The target is an HTH araC/xylS-type domain-containing protein from Prauserella muralis.

Target sequence: MSAMIGKDCGQPAVVLRAVRLMERDPRLGTEKLNALLREAGVGRAVFDDEFALYVGMAPYEYLRVLRLSQVHAELAAARPERTRPEAVARRWGFRYGTAFVRWYSQQFAELPAQTLRG

Starting minibinder sequence: MKSVEERVEEFLEELEKQPSREDALRLINRFLKERRGEPREEIAEVYRRLKSPKVRRRLERYVEKNFRDPRARRRFLIIFWLLLRELLELAQ

All structures and outcomes described here come from computation, and none has been measured in an experiment.

## Position 78

What happens when the starting binder receives Ile78→Lys?

The change is computed to be strongly unfavorable. Ile78, in helix 5, rests against the target's Met4 and Tyr62, whereas the lysine variant cannot be placed reliably. Burying a charge among these largely nonpolar side chains is probably costly. The starting design remains the current lead.

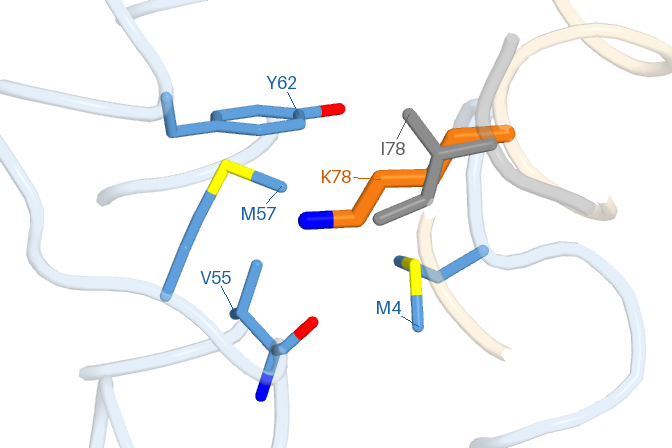
Ile78→Lys overlaid on the earlier pose, with the old side chain gray, the new one orange, and target residues Met4, Val55, Met57 and Tyr62 blue. Dashes in these pictures mark polar contacts in a single prediction; a bond that most other predictions lack is treated as absent in the text.

## Positions 21, 56 and 82

How does Arg21→Gln + Arg56→Pro + Leu82→Phe fare?

This variant is predicted to bind much more weakly and is dropped. In the current lead, Arg21 (helix 2) hydrogen-bonds to the target's Gln106 backbone, Arg56 (helix 4) lies near the like-charged target Lys7, and Leu82 (helix 5) touches target Leu66 and Ser69. The variant has no dependable binding arrangement. Proline could disrupt its helix and phenylalanine could crowd the interface, but no single change can be blamed.

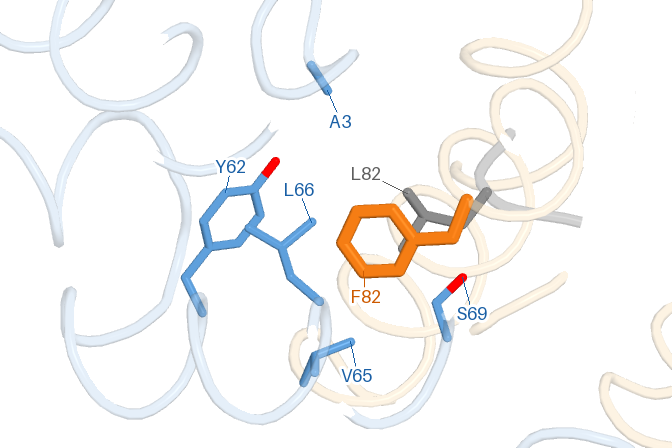
Leu82→Phe near target Tyr62, Val65, Leu66 and Ser69.

## Position 29

What does Asn29→Asp do in helix 2?

Predicted binding weakens sharply, so asparagine stays. Asn29 hydrogen-bonds to target His72 and the Phe108 backbone while touching Glu110; with aspartate, the binder's placement is uncertain. Aspartate cannot donate a hydrogen bond as the amide can, and it may also repel the target's glutamate.

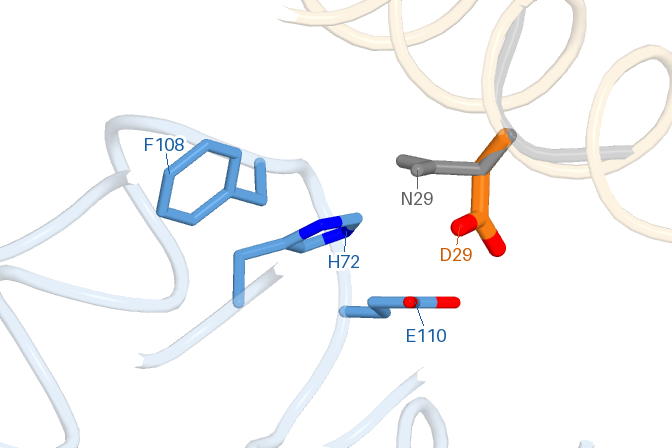
Asn29→Asp overlaid on the earlier pose beside target His72, Phe108 and Glu110.

## Position 36

What is the effect of Arg36→Leu in helix 2?

It is computed to be neutral and is not kept. Arg36 touches target Ala76 and hydrogen-bonds to its backbone, while leucine finds no lasting partner. Binder Arg56 gains contacts with target Ala3 and Met4, so the lost bond may be either minor or offset.

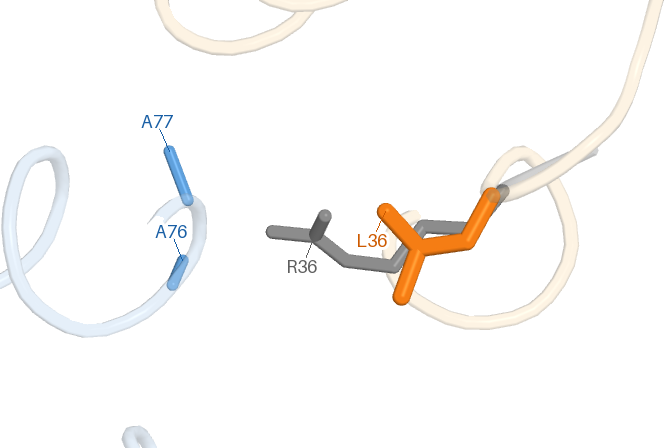
Arg36→Leu near target Ala76 and Ala77.

## Position 33

How does helix 2 take Lys33→Glu?

The variant is predicted to bind far more weakly and is discarded. Lys33 forms a salt bridge with target Glu110 and touches Gly118, but glutamate yields no reliable model of the complex. The likely cause is that attraction has become repulsion.

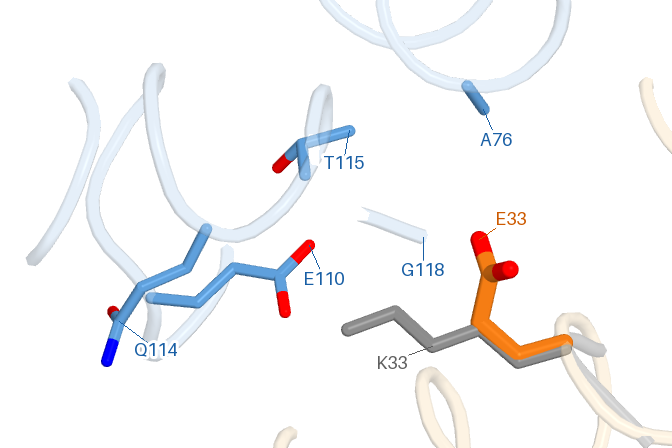
Lys33→Glu overlaid on the earlier pose near target Glu110, Gln114 and Gly118.

## Position 25

What follows from Leu25→Met in helix 2?

This change is computed to be favorable, and the variant becomes the current lead. Leucine only grazes the target stretch from Gln106 to Ala109, whereas methionine settles against Phe108. Its longer, flexible side chain probably reaches the ring more easily. Binder Arg21 also gains contact with target Gln107, and binder Arg74 trades a bond to the target's Leu53 backbone for contact with Gly56.

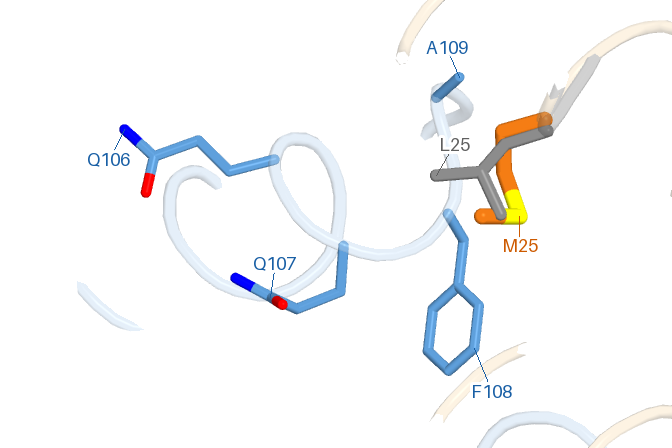
Leu25→Met beside target Gln106, Gln107, Phe108 and Ala109.

## Positions 74, 78 and 86

How does Arg74→Tyr + Ile78→Val + Glu86→Ala, all in helix 5, compare with the current lead?

Predicted binding is about the same, and none of the changes is kept. Arg74 touches target Gly56, while tyrosine lies against Val55 and bonds to its backbone. Valine meets target Met4 where isoleucine meets Tyr62. Alanine retains contact with target Ala73 but loses glutamate's hydrogen bond to His72. Gains and losses may cancel, or each may be small.

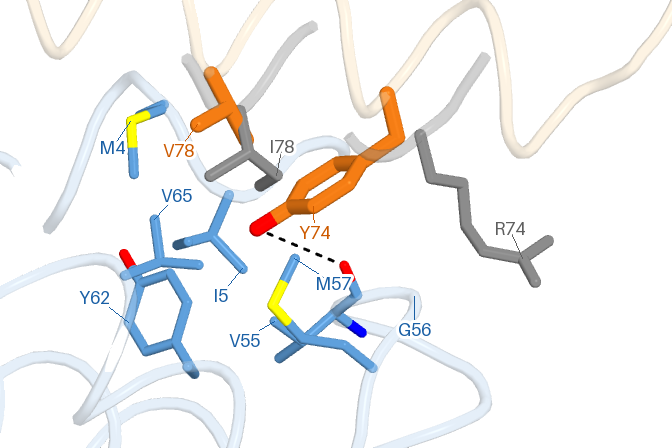
Arg74→Tyr + Ile78→Val near target Met4, Val55, Gly56 and Tyr62.

## Position 86

What does Glu86→His do alone?

The computed effect is unfavorable, so glutamate stays. Histidine touches target Ser69 and Ala73 but does not reproduce the hydrogen bond to His72. In this setting, the added contact apparently fails to make up for that loss.

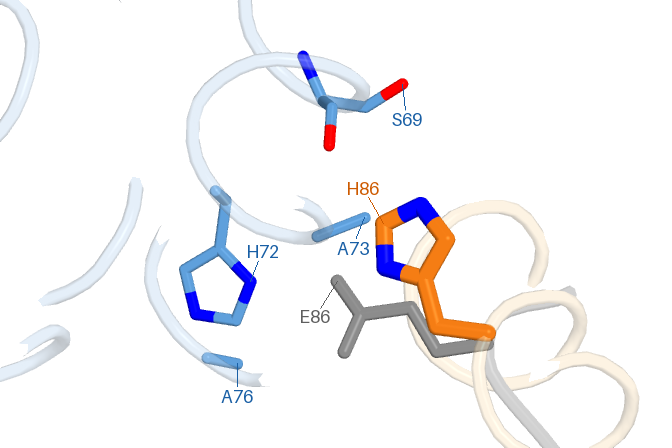
Glu86→His beside target Ser69, His72 and Ala73.

## Position 83

How does Leu83→Tyr in helix 5 affect the design?

It is predicted to bind more weakly, and leucine is retained. Both side chains lie against target His72 and Phe108, but with tyrosine, binder Ile79 loses its own contact with Phe108. The bulkier ring may disturb the fit of its neighbors.

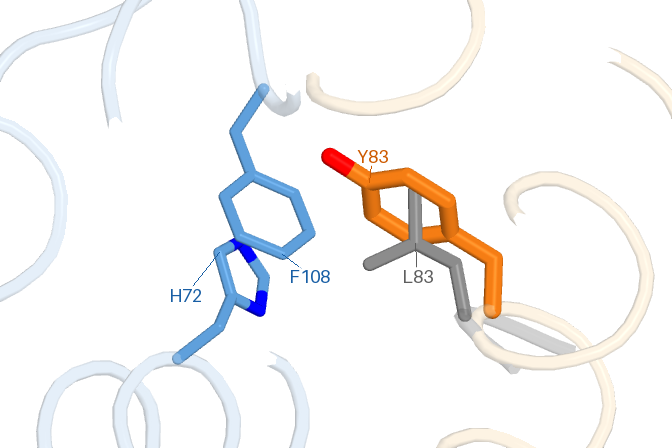
Leu83→Tyr with target His72 and Phe108.

## Position 21

What comes of Arg21→Tyr?

The variant is predicted to bind more tightly and takes over as the current lead. Arginine hydrogen-bonds to the target's Gln106 backbone and to both the backbone and side chain of Gln107. Tyrosine keeps the Gln107 backbone bond and leans on that residue, while binder Arg75 gains a bond to it. A rigid ring with a polar tip may suit this spot better than a flexible charged chain.

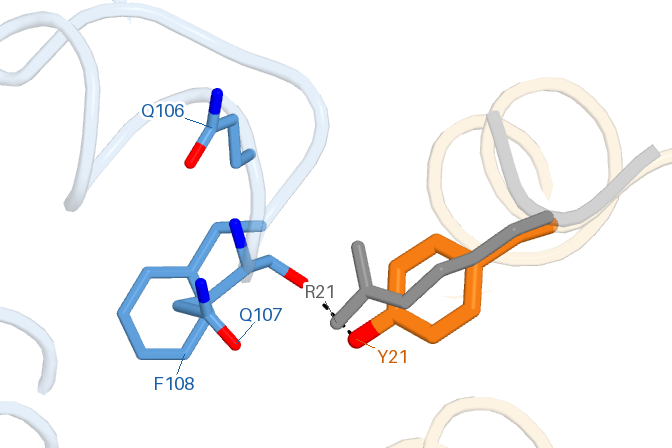
Arg21→Tyr near target Gln106, Gln107 and Phe108.

## Position 33 revisited

What is the result of Lys33→Arg?

Computed binding hardly moves, and lysine stays. Arginine preserves both the salt bridge to target Glu110 and the contact with Gly118. Together with the glutamate variant, this suggests that charge matters more here than exact shape.

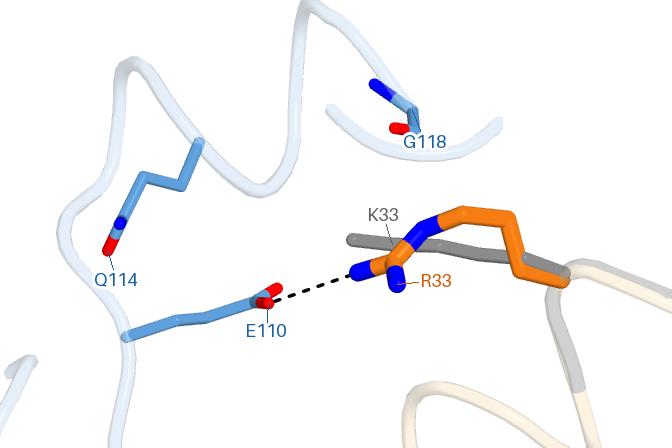
Lys33→Arg near target Glu110, Gln114 and Gly118.

## Position 86 revisited

How does Glu86→Thr turn out?

It is computed to be favorable and is carried forward. Glutamate hydrogen-bonds to target His72 and, in the current lead, to the Ala73 backbone. Threonine keeps the His72 bond and nestles against both residues, so its compact shape may fit this helix face more closely. Nearby, binder Leu82 exchanges contact with target Ser69 for Val65.

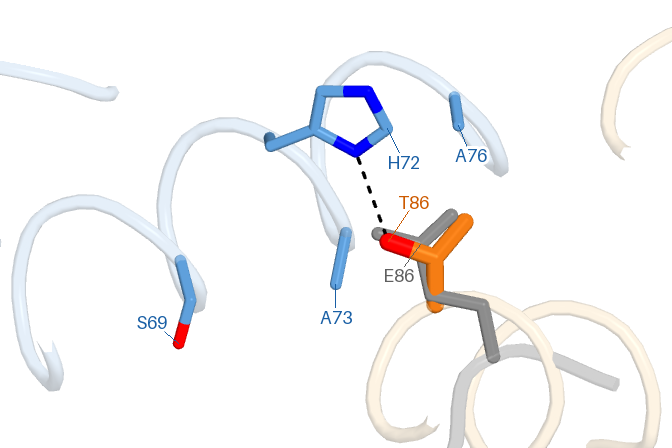
Glu86→Thr beside target Ser69, His72 and Ala73.

## Position 83 revisited

What happens with Leu83→Asn?

Much weaker binding is predicted, so the change is rejected. Asparagine hydrogen-bonds to target His72 but gives up leucine's close fit against His72 and Phe108. Binder Ile78 and Arg85 lose contacts too. Since tyrosine is also computed to be unfavorable, the site appears to prefer a medium-sized nonpolar side chain.

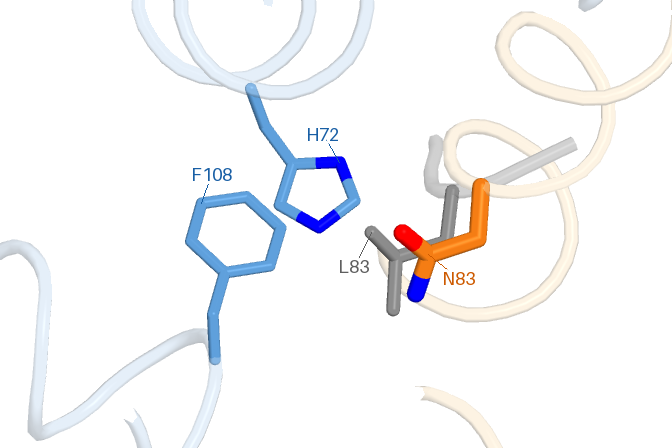
Leu83→Asn with target His72 and Phe108.

## Position 53

What does Pro53→Glu do in helix 4?

The prediction is essentially unchanged, and proline remains. It has no consistent target contact, and glutamate only brushes target Lys7. Opposite charges that meet so loosely probably contribute little.

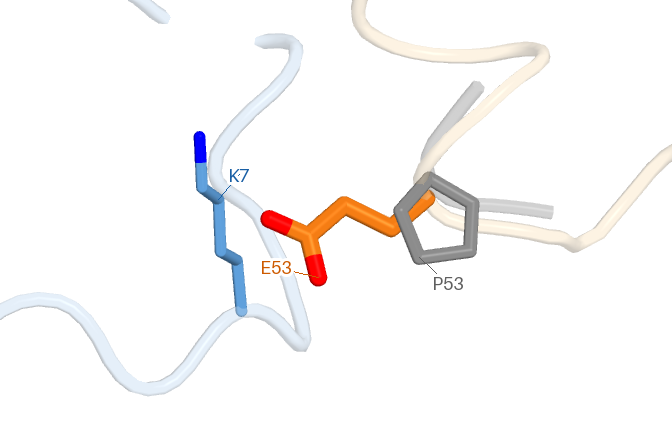
Pro53→Glu near target Lys7.

## Position 21 revisited

How does the design respond to Tyr21→Phe?

The change is computed to be unfavorable, so tyrosine stays. Without the hydroxyl, the hydrogen bond to the target's Gln107 backbone disappears, and the ring merely skims Gln106 and Gln107. The hydroxyl seems to anchor the ring, although contacts lost by binder Trp81 and Glu89 may also contribute.

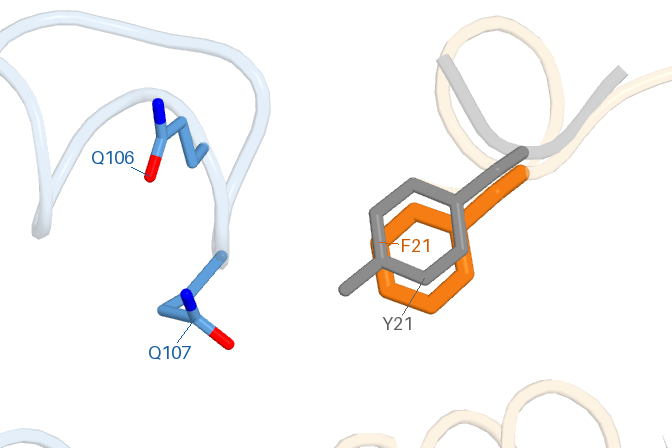
Tyr21→Phe near target Gln106 and Gln107.

## Threonine 86

What does Thr86→His do to the current lead?

Predicted binding falls steeply, and threonine is retained. Threonine's hydrogen bond to target His72 and its snug contact with His72 and Ala73 give way to glancing contact with Ala73 and Ala76. As before, histidine introduced alone appears to fit poorly.

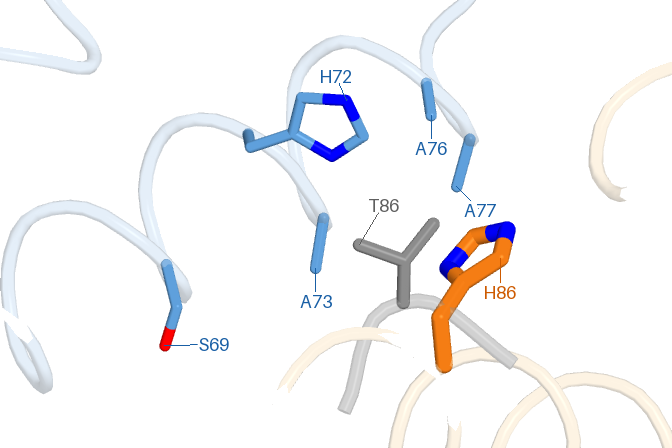
Thr86→His near target His72, Ala73 and Ala76.

## Position 29 revisited

Where does Asn29→His leave the design?

The variant is predicted to bind far more weakly and is set aside. Asparagine's bonds to target His72 and the Phe108 backbone, and its contact with Glu110, cannot be compared directly because the variant has no trustworthy pose. Given the aspartate result, both the amide's size and its hydrogen-bonding pattern probably matter.

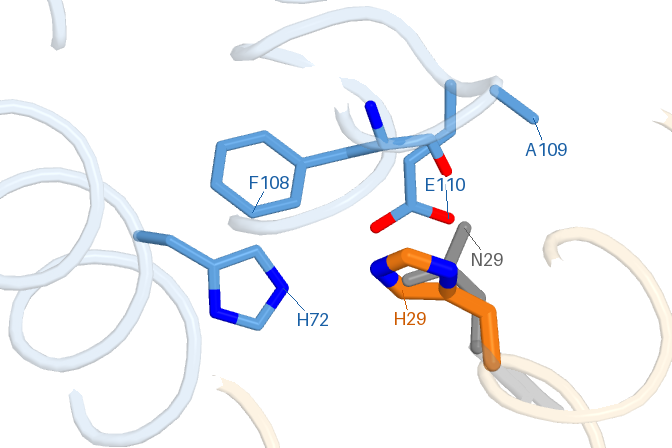
Asn29→His overlaid on the earlier pose beside target His72, Phe108 and Glu110.

## Positions 56, 79 and 86

What is the outcome of Arg56→Val + Ile79→Thr + Thr86→His?

The combination is predicted to bind more tightly and becomes the current lead. Valine gives up Arg56's salt bridge to target Asp8 and has no stable partner. In helix 5, Thr79 keeps isoleucine's contact with target Phe108 while also touching and hydrogen-bonding to Gln107. His86 loses threonine's bond to target His72 and sits against Ser69 and Ala73.

The binder also shifts: its Arg71 forms a salt bridge with target Glu61, its Ile78 meets target Tyr62, and its Asn29 releases target His72 and Glu110. The new placement may accommodate histidine, or the other changes may outweigh its cost. No single change can be credited.

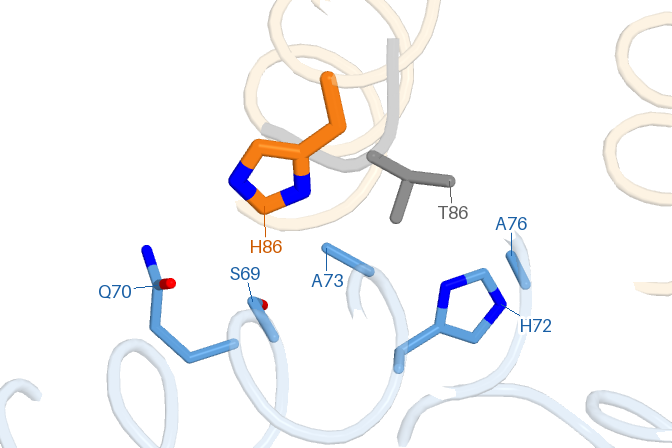
Thr86→His in the combined variant, near target Ser69, His72 and Ala73.

## Position 75

How does Arg75→Leu in helix 5 fare?

The computed effect is neutral, so arginine stays. Arginine lies along target Gln106 and Gln107, and leucine along Val65 and Gln107. Arg75 forms no salt bridge in this pose, which may explain why its charge is dispensable.

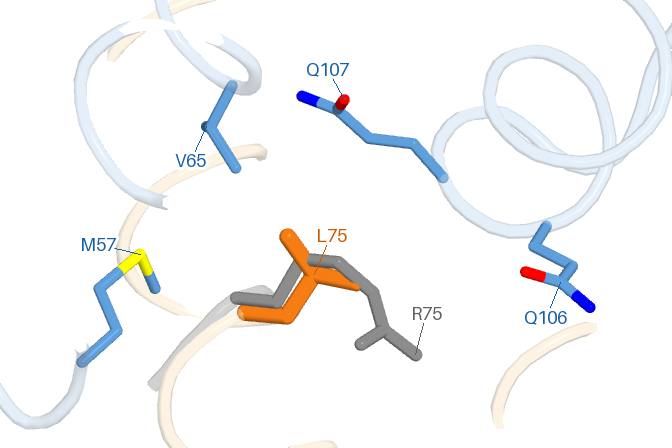
Arg75→Leu near target Val65, Gln106 and Gln107.

## What the predictions favor

The best design carries Arg21→Tyr + Leu25→Met + Arg56→Val + Ile79→Thr + Glu86→His. Its interface is modelled with confidence, and it is predicted to bind much more tightly than the starting design.

Final sequence: MKSVEERVEEFLEELEKQPSYEDAMRLINRFLKERRGEPREEIAEVYRRLKSPKVVRRLERYVEKNFRDPRARRRFLITFWLLLRHLLELAQ

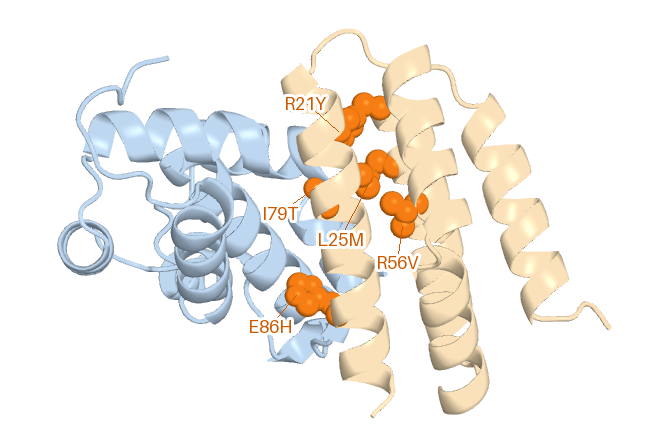
The final complex, with the target pale blue, the binder pale orange, and side chains that differ from the start as orange spheres.

Binder helices 2 and 5 carry the interface. On helix 2, the predictions favor tyrosine at 21 bonding to the target's Gln107 backbone, methionine at 25 reaching target Phe108, asparagine at 29 bonding to that residue's backbone, and a positive charge at 33 near target Glu110.

On helix 5, they favor a nonpolar residue at 78 beside target Tyr62 and leucine at 83 against target His72 and Phe108. Leu82 covers target Leu66 and Ser69 but is never varied alone. Position 86 depends on context: threonine is favored as a single change, and histidine only alongside binder Val56 and Thr79. Binder positions 36, 53 and 75 appear more tolerant.

The predictions disfavor lysine at 78, acidic residues at 29 or 33, histidine at 29, tyrosine or asparagine at 83, and removal of the tyrosine hydroxyl at 21.